# Tuning a nanobody against an archaeal UPF0235 protein

Target, UPF0235 protein AYK25_04275: MTSFTEAIKESKEGALLYLIVAPRSSQTVFPYKFNQWRKSIEIKVASAAKDNKANTEMIETLARFFQLSSNDVIIVNGEKSKEKIVCLRKVSKEIVIEKLKRFIHE

Starting nanobody: QLQLVESGGGLVQAGGSLRLSCTASGFFLDMGWFRQGPGKEREFVASISVLGTSTYYADSVKGRFTISRDNAKNTLYLQMNSLKSEDTAVYYCATSDYDPYGPMKESDFEYWGKGTRVTVSS

Modelled complex:
Amino acid sequence: MTSFTEAIKESKEGALLYLIVAPRSSQTVFPYKFNQWRKSIEIKVASAAKDNKANTEMIETLARFFQLSSNDVIIVNGEKSKEKIVCLRKVSKEIVIEKLKRFIHE
Amino acid sequence: QLQLVESGGGLVQAGGSLRLSCTASGFFLDMGWFRQGPGKEREFVASISVLGTSTYYADSVKGRFTISRDNAKNTLYLQMNSLKSEDTAVYYCATSDYDPYGPMKESDFEYWGKGTRVTVSS
């Protein structure tokens, strides 16, 4: 019943993506997997959580994956939390789902 | 536990200004203000999108009221200038996880605060 699409919501400005960030990973991975309990997609980043380095790596990783400028990946909530909400400006929920479905094994 | 708590209401003279705040217990998508005057139905005042790039106002408040939000603080604001006696009402904060476009009807909002009273004296 629960699907990774529950981590994605439409908004006027673009798709919202619900994420759980794991810092200090051996390698950067996005998408890693869907967390059914938190209804969020997991992303692993190599950077430490300190000094916004994990946030910067997350933004750059998402920008590359969705073929966006880093300026179009905006943290809307959870700047200092592992649980984040990010807006992908000018991208529809449908496009986000299409790009993710090949990489997420539920 | 979901909570929306309004503050900043009070008594103000016509022509004056007041700023309302609404602190939410968590992150919400679209947020808005409604008001209910004495003996009247609750009516839409203003709403704002997630990033604040889309704002909507009732005609009766356009140019006098400004809606804004601070997502880091989960707080919604309403700056009310050039207040009139007609603005006397209980003001309610409302929010939705509903995903629509366009103006916000009362039925689009799922969560409501208890309201803060604004009285504008002449």
């Amino acid at each position: 019943m629960t699907s990774f699409t529950e981590a994605i919501k439409e908004s006027k400005e673009g798709a919202l993506l619900y994420l759980i960030v794991a810092p200090r990973s051996s390698q950067t991975v996005f998408p890693y997997k869907f967390n059914q309990w938190r209804k969020s997609i997991e992303i692993k980043v190599a950077s430490a959580a300190k000094d916004n380095k994990a946030n910067t790596e997350m933004i750059e990783t998402l920008a590359r994956f969705f073929q966006l400028s880093s300026n179009d990946v905006i943290i809307v909530n959870g700047e200092k939390s592992k649980e984040k909400i990010v807006c992908l400006r000018k991208v529809s929920k449908e496009i986000v789902i299409e790009k993710l479905k090949r990489f997420i094994h539920e | 536990q979901l909570q929306l708590v309004e503050s900043g209401g009070g008594l103000v003279q016509a022509g004056g200004s007041l700023r309302l705040s609404c602190t939410a217990s968590g992150f919400f998508l679209d947020m808005g203000w409604f008001r209910q005057g004495p003996g009247k139905e609750r009516e839409f005042v203003a709403s704002i999108s997630v990033l604040g790039t889309s704002t909507y106002y009732a005609d009766s408040v356009k140019g006098r009221f400004t809606i804004s939000r601070d997502n880091a603080k989960n707080t919604l604001y309403l700056q009310m200038n050039s207040l009139k006696s007609e603005d006397t009402a209980v003001y309610y904060c409302a929010t939705s996880d509903y995903d629509p476009y366009g103006p916000m009807k009362e039925s689009d909002f799922e969560y409501w605060g208890k309201g803060t009273r604004v009285t504008v004296s002449s």

The site comprises target strand residues K9, E10, S11, L16, Y18, I74, V76, N77, I85, C87 and R89, plus loop residues K12 and E13. All structures and binding effects here are computed, with no experimental measurement behind them.

Numbering is sequential along each chain, not by antibody convention, and residues belong to the binder unless marked as the target's. Each variant is built from the running best and compared with it. Initially that is the starting nanobody, which has no reliably predicted placement.

## The three binding loops

Problem: Does Y101L impair predicted binding to the target?

Solution: No, predicted binding is about unchanged, and the mutation is not kept. Leucine replaces an aromatic ring in CDR3, the third binding loop, but neither design docks convincingly.

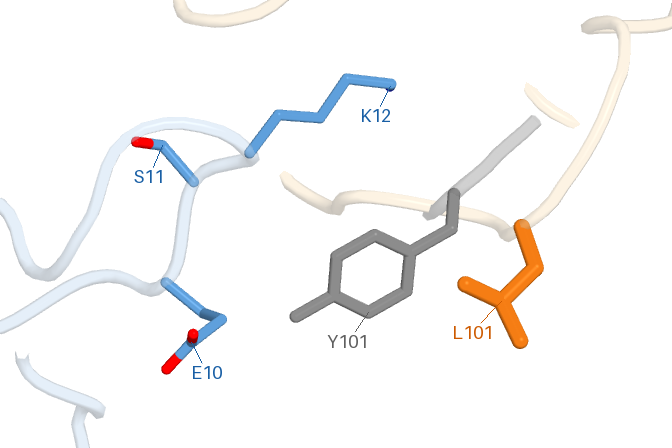
Y101L near target E10, S11 and K12, with the old side chain gray, the new one orange and target residues blue. In every panel, a dashed line is a polar contact in that particular model; the text follows the consensus of the predictions, so the two can differ.

Problem: Does V50F make the binder stickier?

Solution: No, it is predicted to be less sticky, so V50 stays. Phenylalanine adds bulk to CDR2, but without a dependable placement, crowding is only a guess.

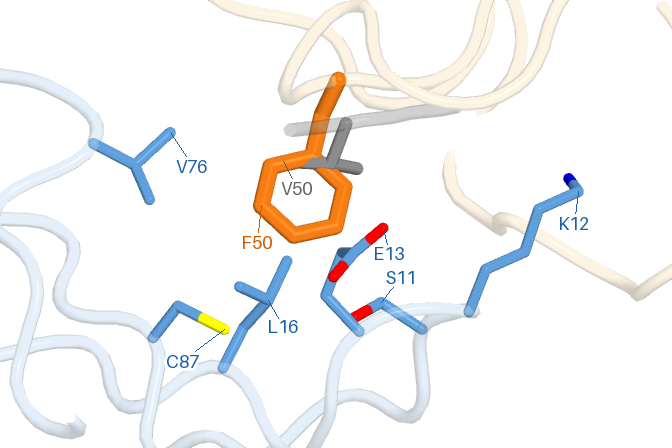
V50F with target S11, E13, L16 and V76.

Problem: Briefly, what does F27H do to binding?

Solution: It impairs predicted binding, so F27 stays. This CDR1 ring becomes smaller and more polar, with no trustworthy contacts to explain the loss.

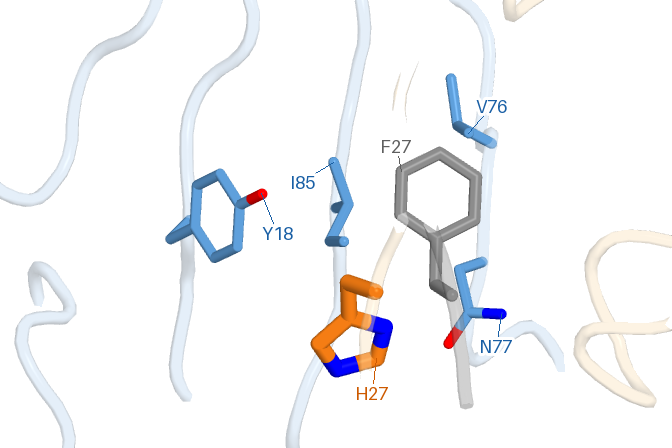
F27H with target Y18, V76, N77 and I85.

Problem: Would one anticipate the L51I variant binding less well than the running best?

Solution: Yes, weaker binding is predicted, and L51 remains. Isoleucine keeps this CDR2 position hydrophobic but branches nearer the backbone. Both placements are uncertain, so the cause is unclear.

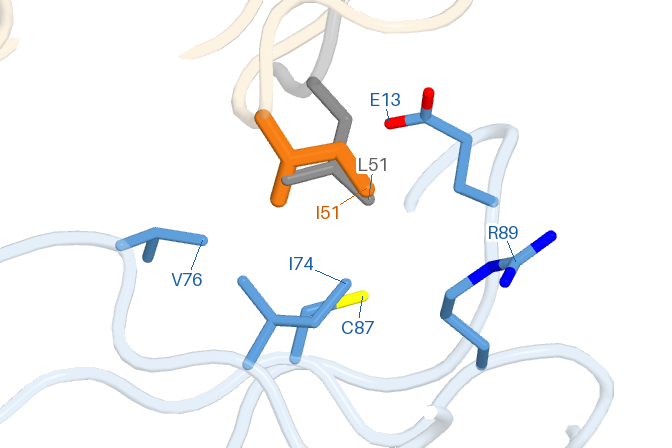
L51I with target E13, I74, C87 and R89.

Problem: Do F27G, S54G and D99T together impair binding?

Solution: Yes, predicted binding is impaired, and none is kept. CDR1 loses a ring, CDR2 a hydroxyl and CDR3 a charge. Docking remains unresolved, and their effects cannot be separated.

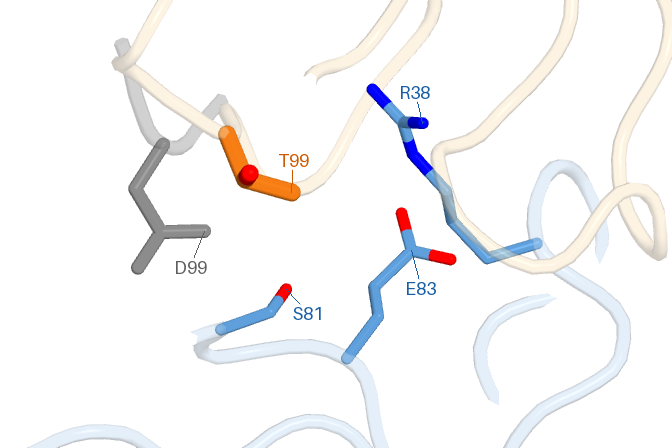
D99T with target R38, S81 and E83, the old binder laid onto the new pose.

Problem: Does F27Y make the binder stickier?

Solution: No, it is modelled as less sticky and is dropped. Tyrosine adds only a hydroxyl, and the uncertain structures do not show why that hurts.

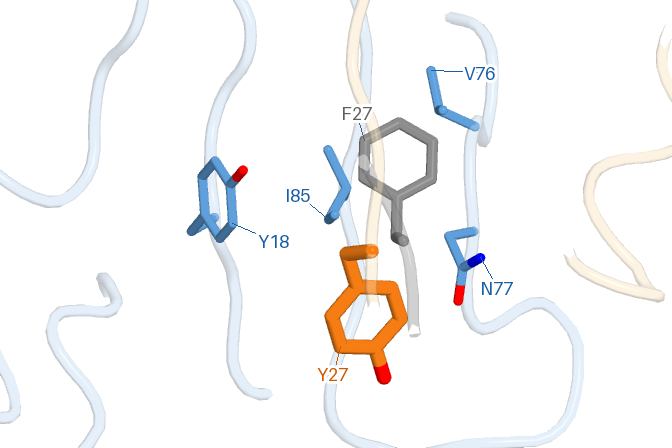
F27Y with target Y18, V76, N77 and I85.

Problem: Briefly, what does V50A do to binding?

Solution: It impairs predicted binding, so V50 stays. Alanine and phenylalanine both fall short, suggesting that valine's intermediate size suits this position, though no reliable contacts confirm it.

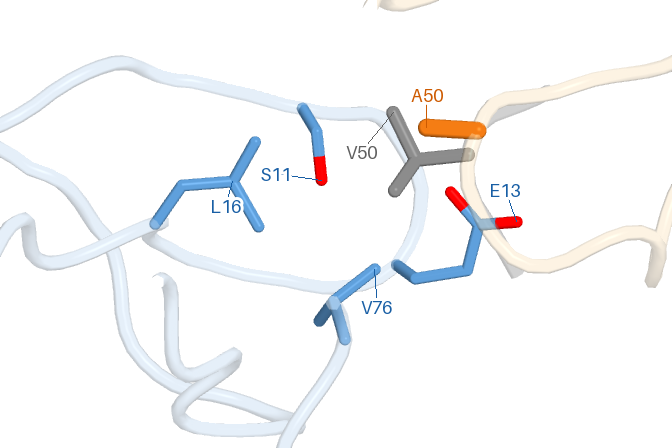
V50A with target S11, E13, L16 and V76.

Problem: Would one anticipate weaker binding from the L51R variant?

Solution: Yes, weaker binding is expected, and the starting design stands. A long, positively charged side chain replaces a hydrophobic one, but the placement is too doubtful to supply a reason.

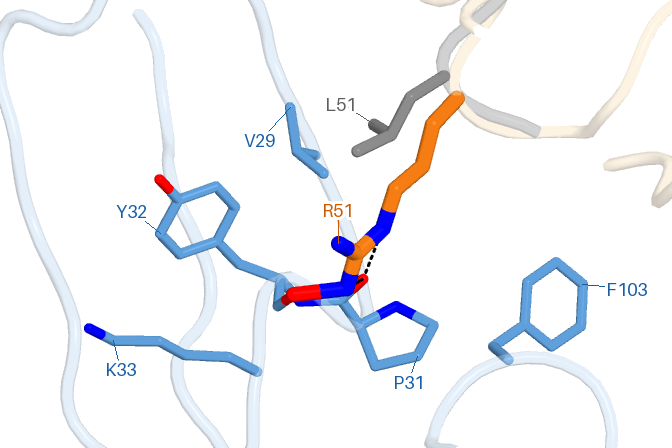
L51R with target V29, P31, Y32, K33 and F103, the old binder laid onto the new pose.

## CDR1 and the target's strands

Problem: Do L29I and D30T together impair binding?

Solution: No, they greatly improve predicted binding, and this variant becomes the running best. The nanobody now adopts a well-defined pose, with I29 against target K9 and L16, while T30 makes no lasting contact. Isoleucine plausibly suits the leucine and the lysine's hydrocarbon stem, but removing the charge of D30 may matter too.

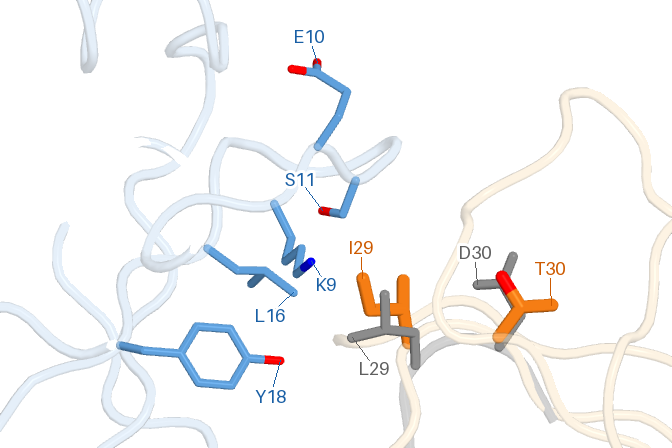
L29I and D30T with target K9, S11, L16 and Y18.

Problem: Does I29E make the binder stickier?

Solution: No, it is predicted to be far less sticky, so I29 stays. The defined pose disappears, along with the packing against target K9 and L16. Although glutamate could in principle pair with lysine, this spot appears to favor a nonpolar side chain.

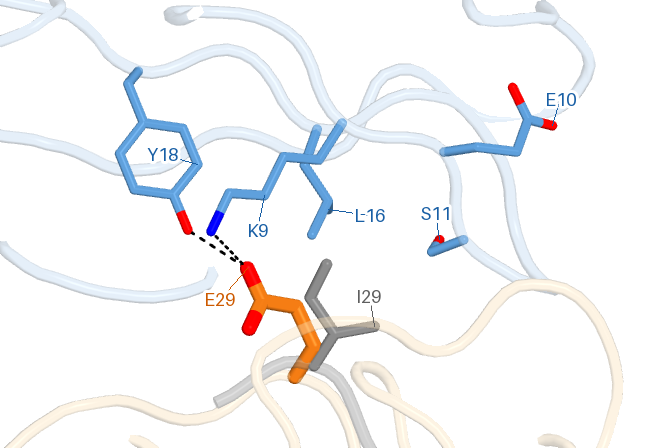
I29E with target K9, E10, L16 and Y18.

Problem: Briefly, what does F28G do to binding?

Solution: It has essentially no predicted effect and is not kept. Neither residue steadily touches the target, which may explain why a whole ring is dispensable right beside I29.

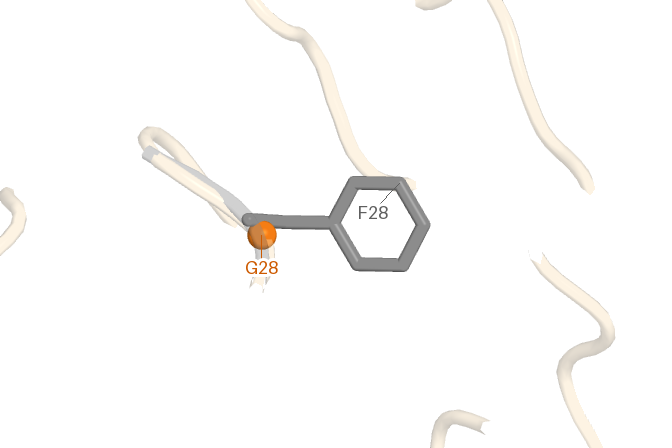
F28G, with no target residue close enough to draw.

## CDR2, CDR3 and the target's loop

Problem: Would one anticipate the P103A variant binding less well than the running best?

Solution: No, better binding is predicted, and P103A is carried forward. Neither residue holds a target contact, and L51 even loses its packing against target R89. The contacts do not explain the gain, though removing proline's backbone constraint might help CDR3 settle.

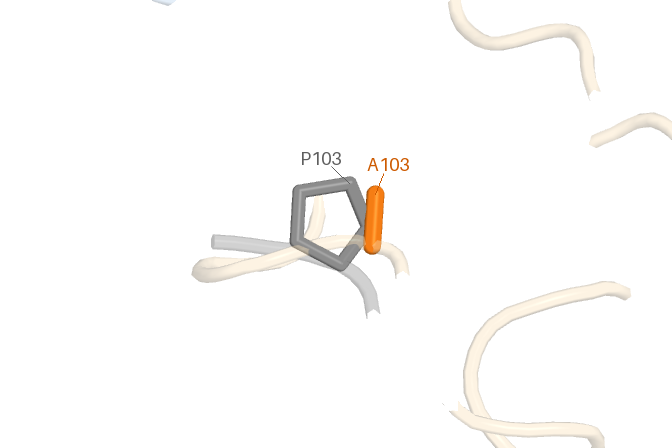
P103A, with no target residue within drawing range.

Problem: Do L51Y and Y56G together impair binding?

Solution: Yes, predicted binding is severely impaired, and both are discarded. In the running best, L51 nestles against target E13, I74 and C87 and makes a backbone hydrogen bond to that glutamate, while Y56 rests on target K12. The variant has no dependable pose. Tyrosine may fit poorly at position 51, or glycine may remove support at 56.

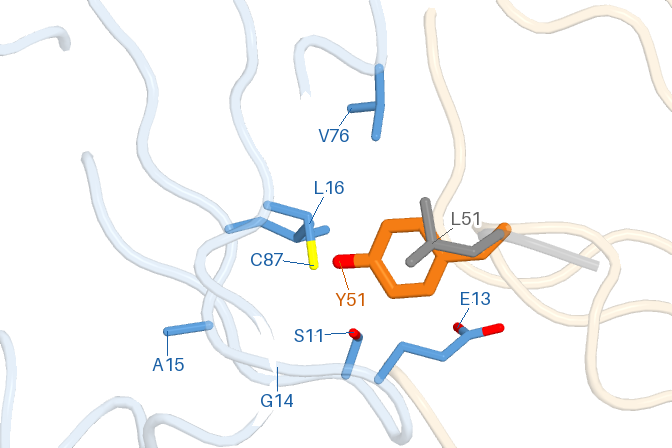
L51Y with target E13, L16, V76 and C87, the variant laid onto the earlier pose.

Problem: Does D99Y make the binder stickier?

Solution: Yes, it is predicted to be stickier and becomes the running best. Both residues lie against target S11 and K12, but tyrosine gives up aspartate's salt bridge to that lysine and hydrogen bond to its backbone. Target K12 also loses packing from Y56 and a backbone hydrogen bond from P100. In exchange, S49 meets target K12, V50 meets target S11, and L51 regains target R89. Broader packing seems to outweigh the polar bonds, perhaps because water competes for those.

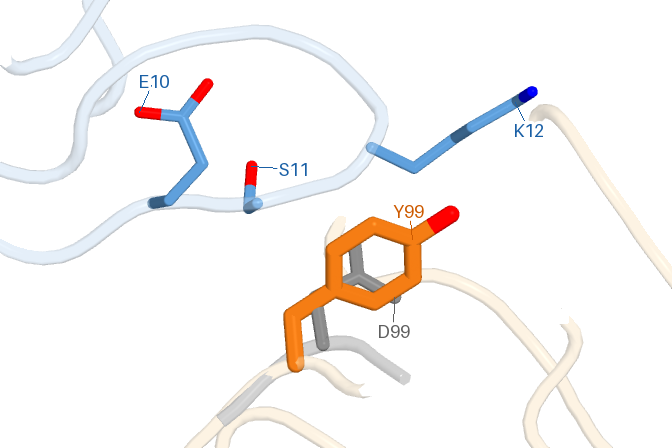
D99Y with target E10, S11 and K12.

Problem: Briefly, what does M104V do to binding?

Solution: It greatly impairs predicted binding, so this variant is set aside. Neither residue steadily contacts the target, and Y56 actually gains a hydrogen bond to target K12. The contacts leave the loss unexplained.

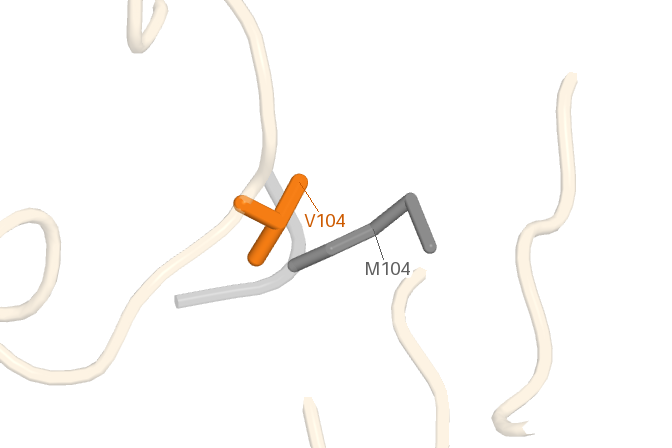
M104V, with no target residue near enough to show.

Problem: Would one anticipate weaker binding from G52A with Y99P?

Solution: Yes, much weaker binding is expected, and neither is kept. G52 makes a backbone hydrogen bond to target E13, which A52 only grazes. P99 loses tyrosine's packing against target S11 and K12, and V50 parts from that serine. Both mutations restrict the backbone, so either could distort its loop.

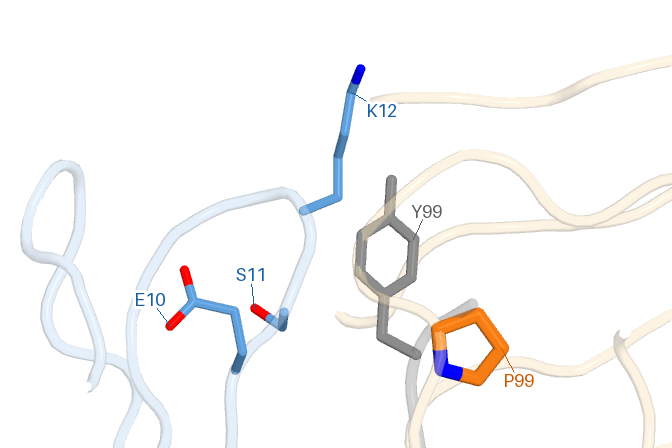
Y99P with target E10, S11 and K12.

## Across the binding face

Problem: Do F27Y, S54N and Y99E together impair binding?

Solution: Yes, predicted binding falls sharply, and all are dropped. Beforehand, F27 covers target V76, N77 and I85, S54 touches target K12, and Y99 lies on target S11 and K12. Afterwards, no reliable pose emerges. Adding polarity where rings pack may be costly, consistent with F27Y alone earlier, but no single mutation can be blamed.

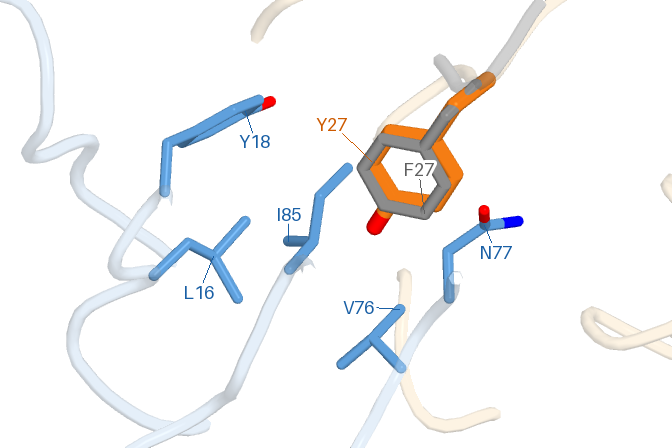
F27Y with target L16, V76, N77 and I85.

Problem: Do Y99W, Y101G and M104V together make the binder stickier?

Solution: Yes, it is modelled as stickier, and all three are carried forward. W99 keeps tyrosine's contacts with target S11 and K12 and also reaches target E10, while F27 gains target L16. Positions 101 and 104 have no steady contact before or after. The larger ring may help, but its effect is not isolated. Since M104V alone is strongly unfavorable, its companions may offset or remove its cost.

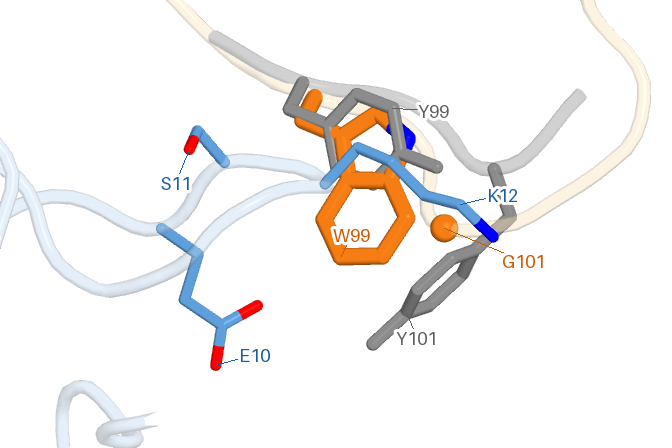
Y99W and Y101G with target E10, S11 and K12.

Problem: Briefly, what do G52R, T53A and S54N together do to binding?

Solution: They greatly impair predicted binding, and the running best stands. There, G52 and T53 make backbone hydrogen bonds to target E13, T53 adds packing and a side-chain hydrogen bond to it, and S54 touches target K12. The variant cannot be placed reliably. Alanine removes the bonding hydroxyl, and arginine may strain a turn suited to glycine, though S54N could also contribute.

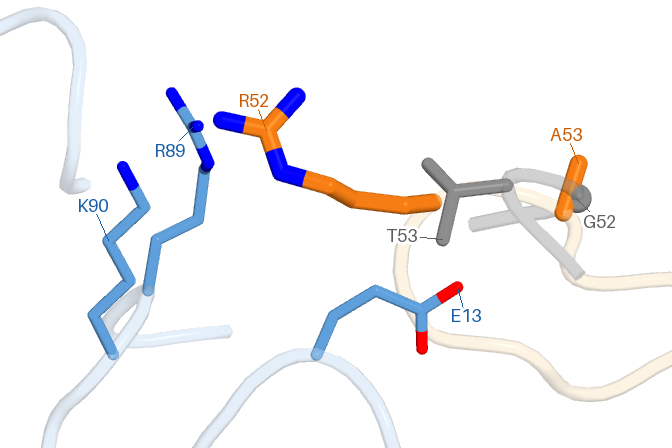
G52R and T53A with target E13, R89 and K90, the variant laid onto the earlier pose.

## The whole interface

The best design overall: QLQLVESGGGLVQAGGSLRLSCTASGFFITMGWFRQGPGKEREFVASISVLGTSTYYADSVKGRFTISRDNAKNTLYLQMNSLKSEDTAVYYCATSDYWPGGAVKESDFEYWGKGTRVTVSS

It carries L29I, D30T, D99W, Y101G, P103A and M104V. Its interface is confidently modelled, and it is predicted to bind far better than the start.

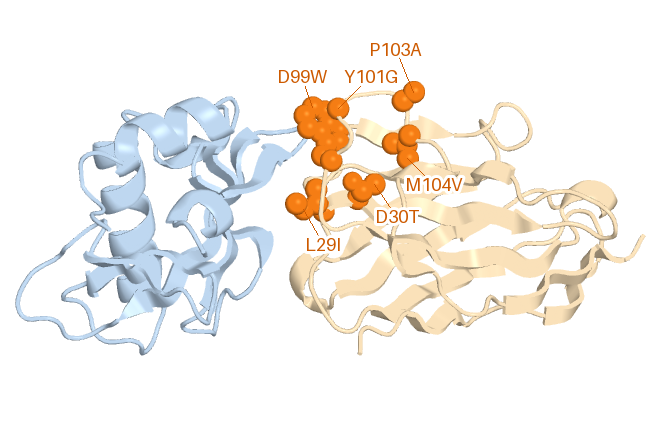
The final complex, with the target pale blue, the binder pale orange and side chains that differ from the start as orange spheres.

On the target's strands, the predictions favor hydrophobic side chains of particular shapes. F27 covers target L16, V76, N77 and I85, and I29 meets target K9 and L16. V50 fits against target S11, L16 and V76, and L51 against target I74, C87 and R89. Framework residues N71 and N74, never varied, add hydrogen bonds to target N77.

At the target's loop, they favor small residues that can hydrogen-bond: the S49 and T53 hydroxyls and the backbone from V50 to T53 all engage target E13. Beside them, they favor a large aromatic at position 99, lying along target E10, S11 and K12, over a salt-bridging aspartate.

The predictions argue against a negative charge at 29, more polar rings at 27, resizing V50, replacing L51 and remodelling the turn from G52 to S54. The F28 ring appears dispensable, but lack of contact does not make a position safe to change: mutations at 103 and 104 shift predicted binding without steadily touching the target.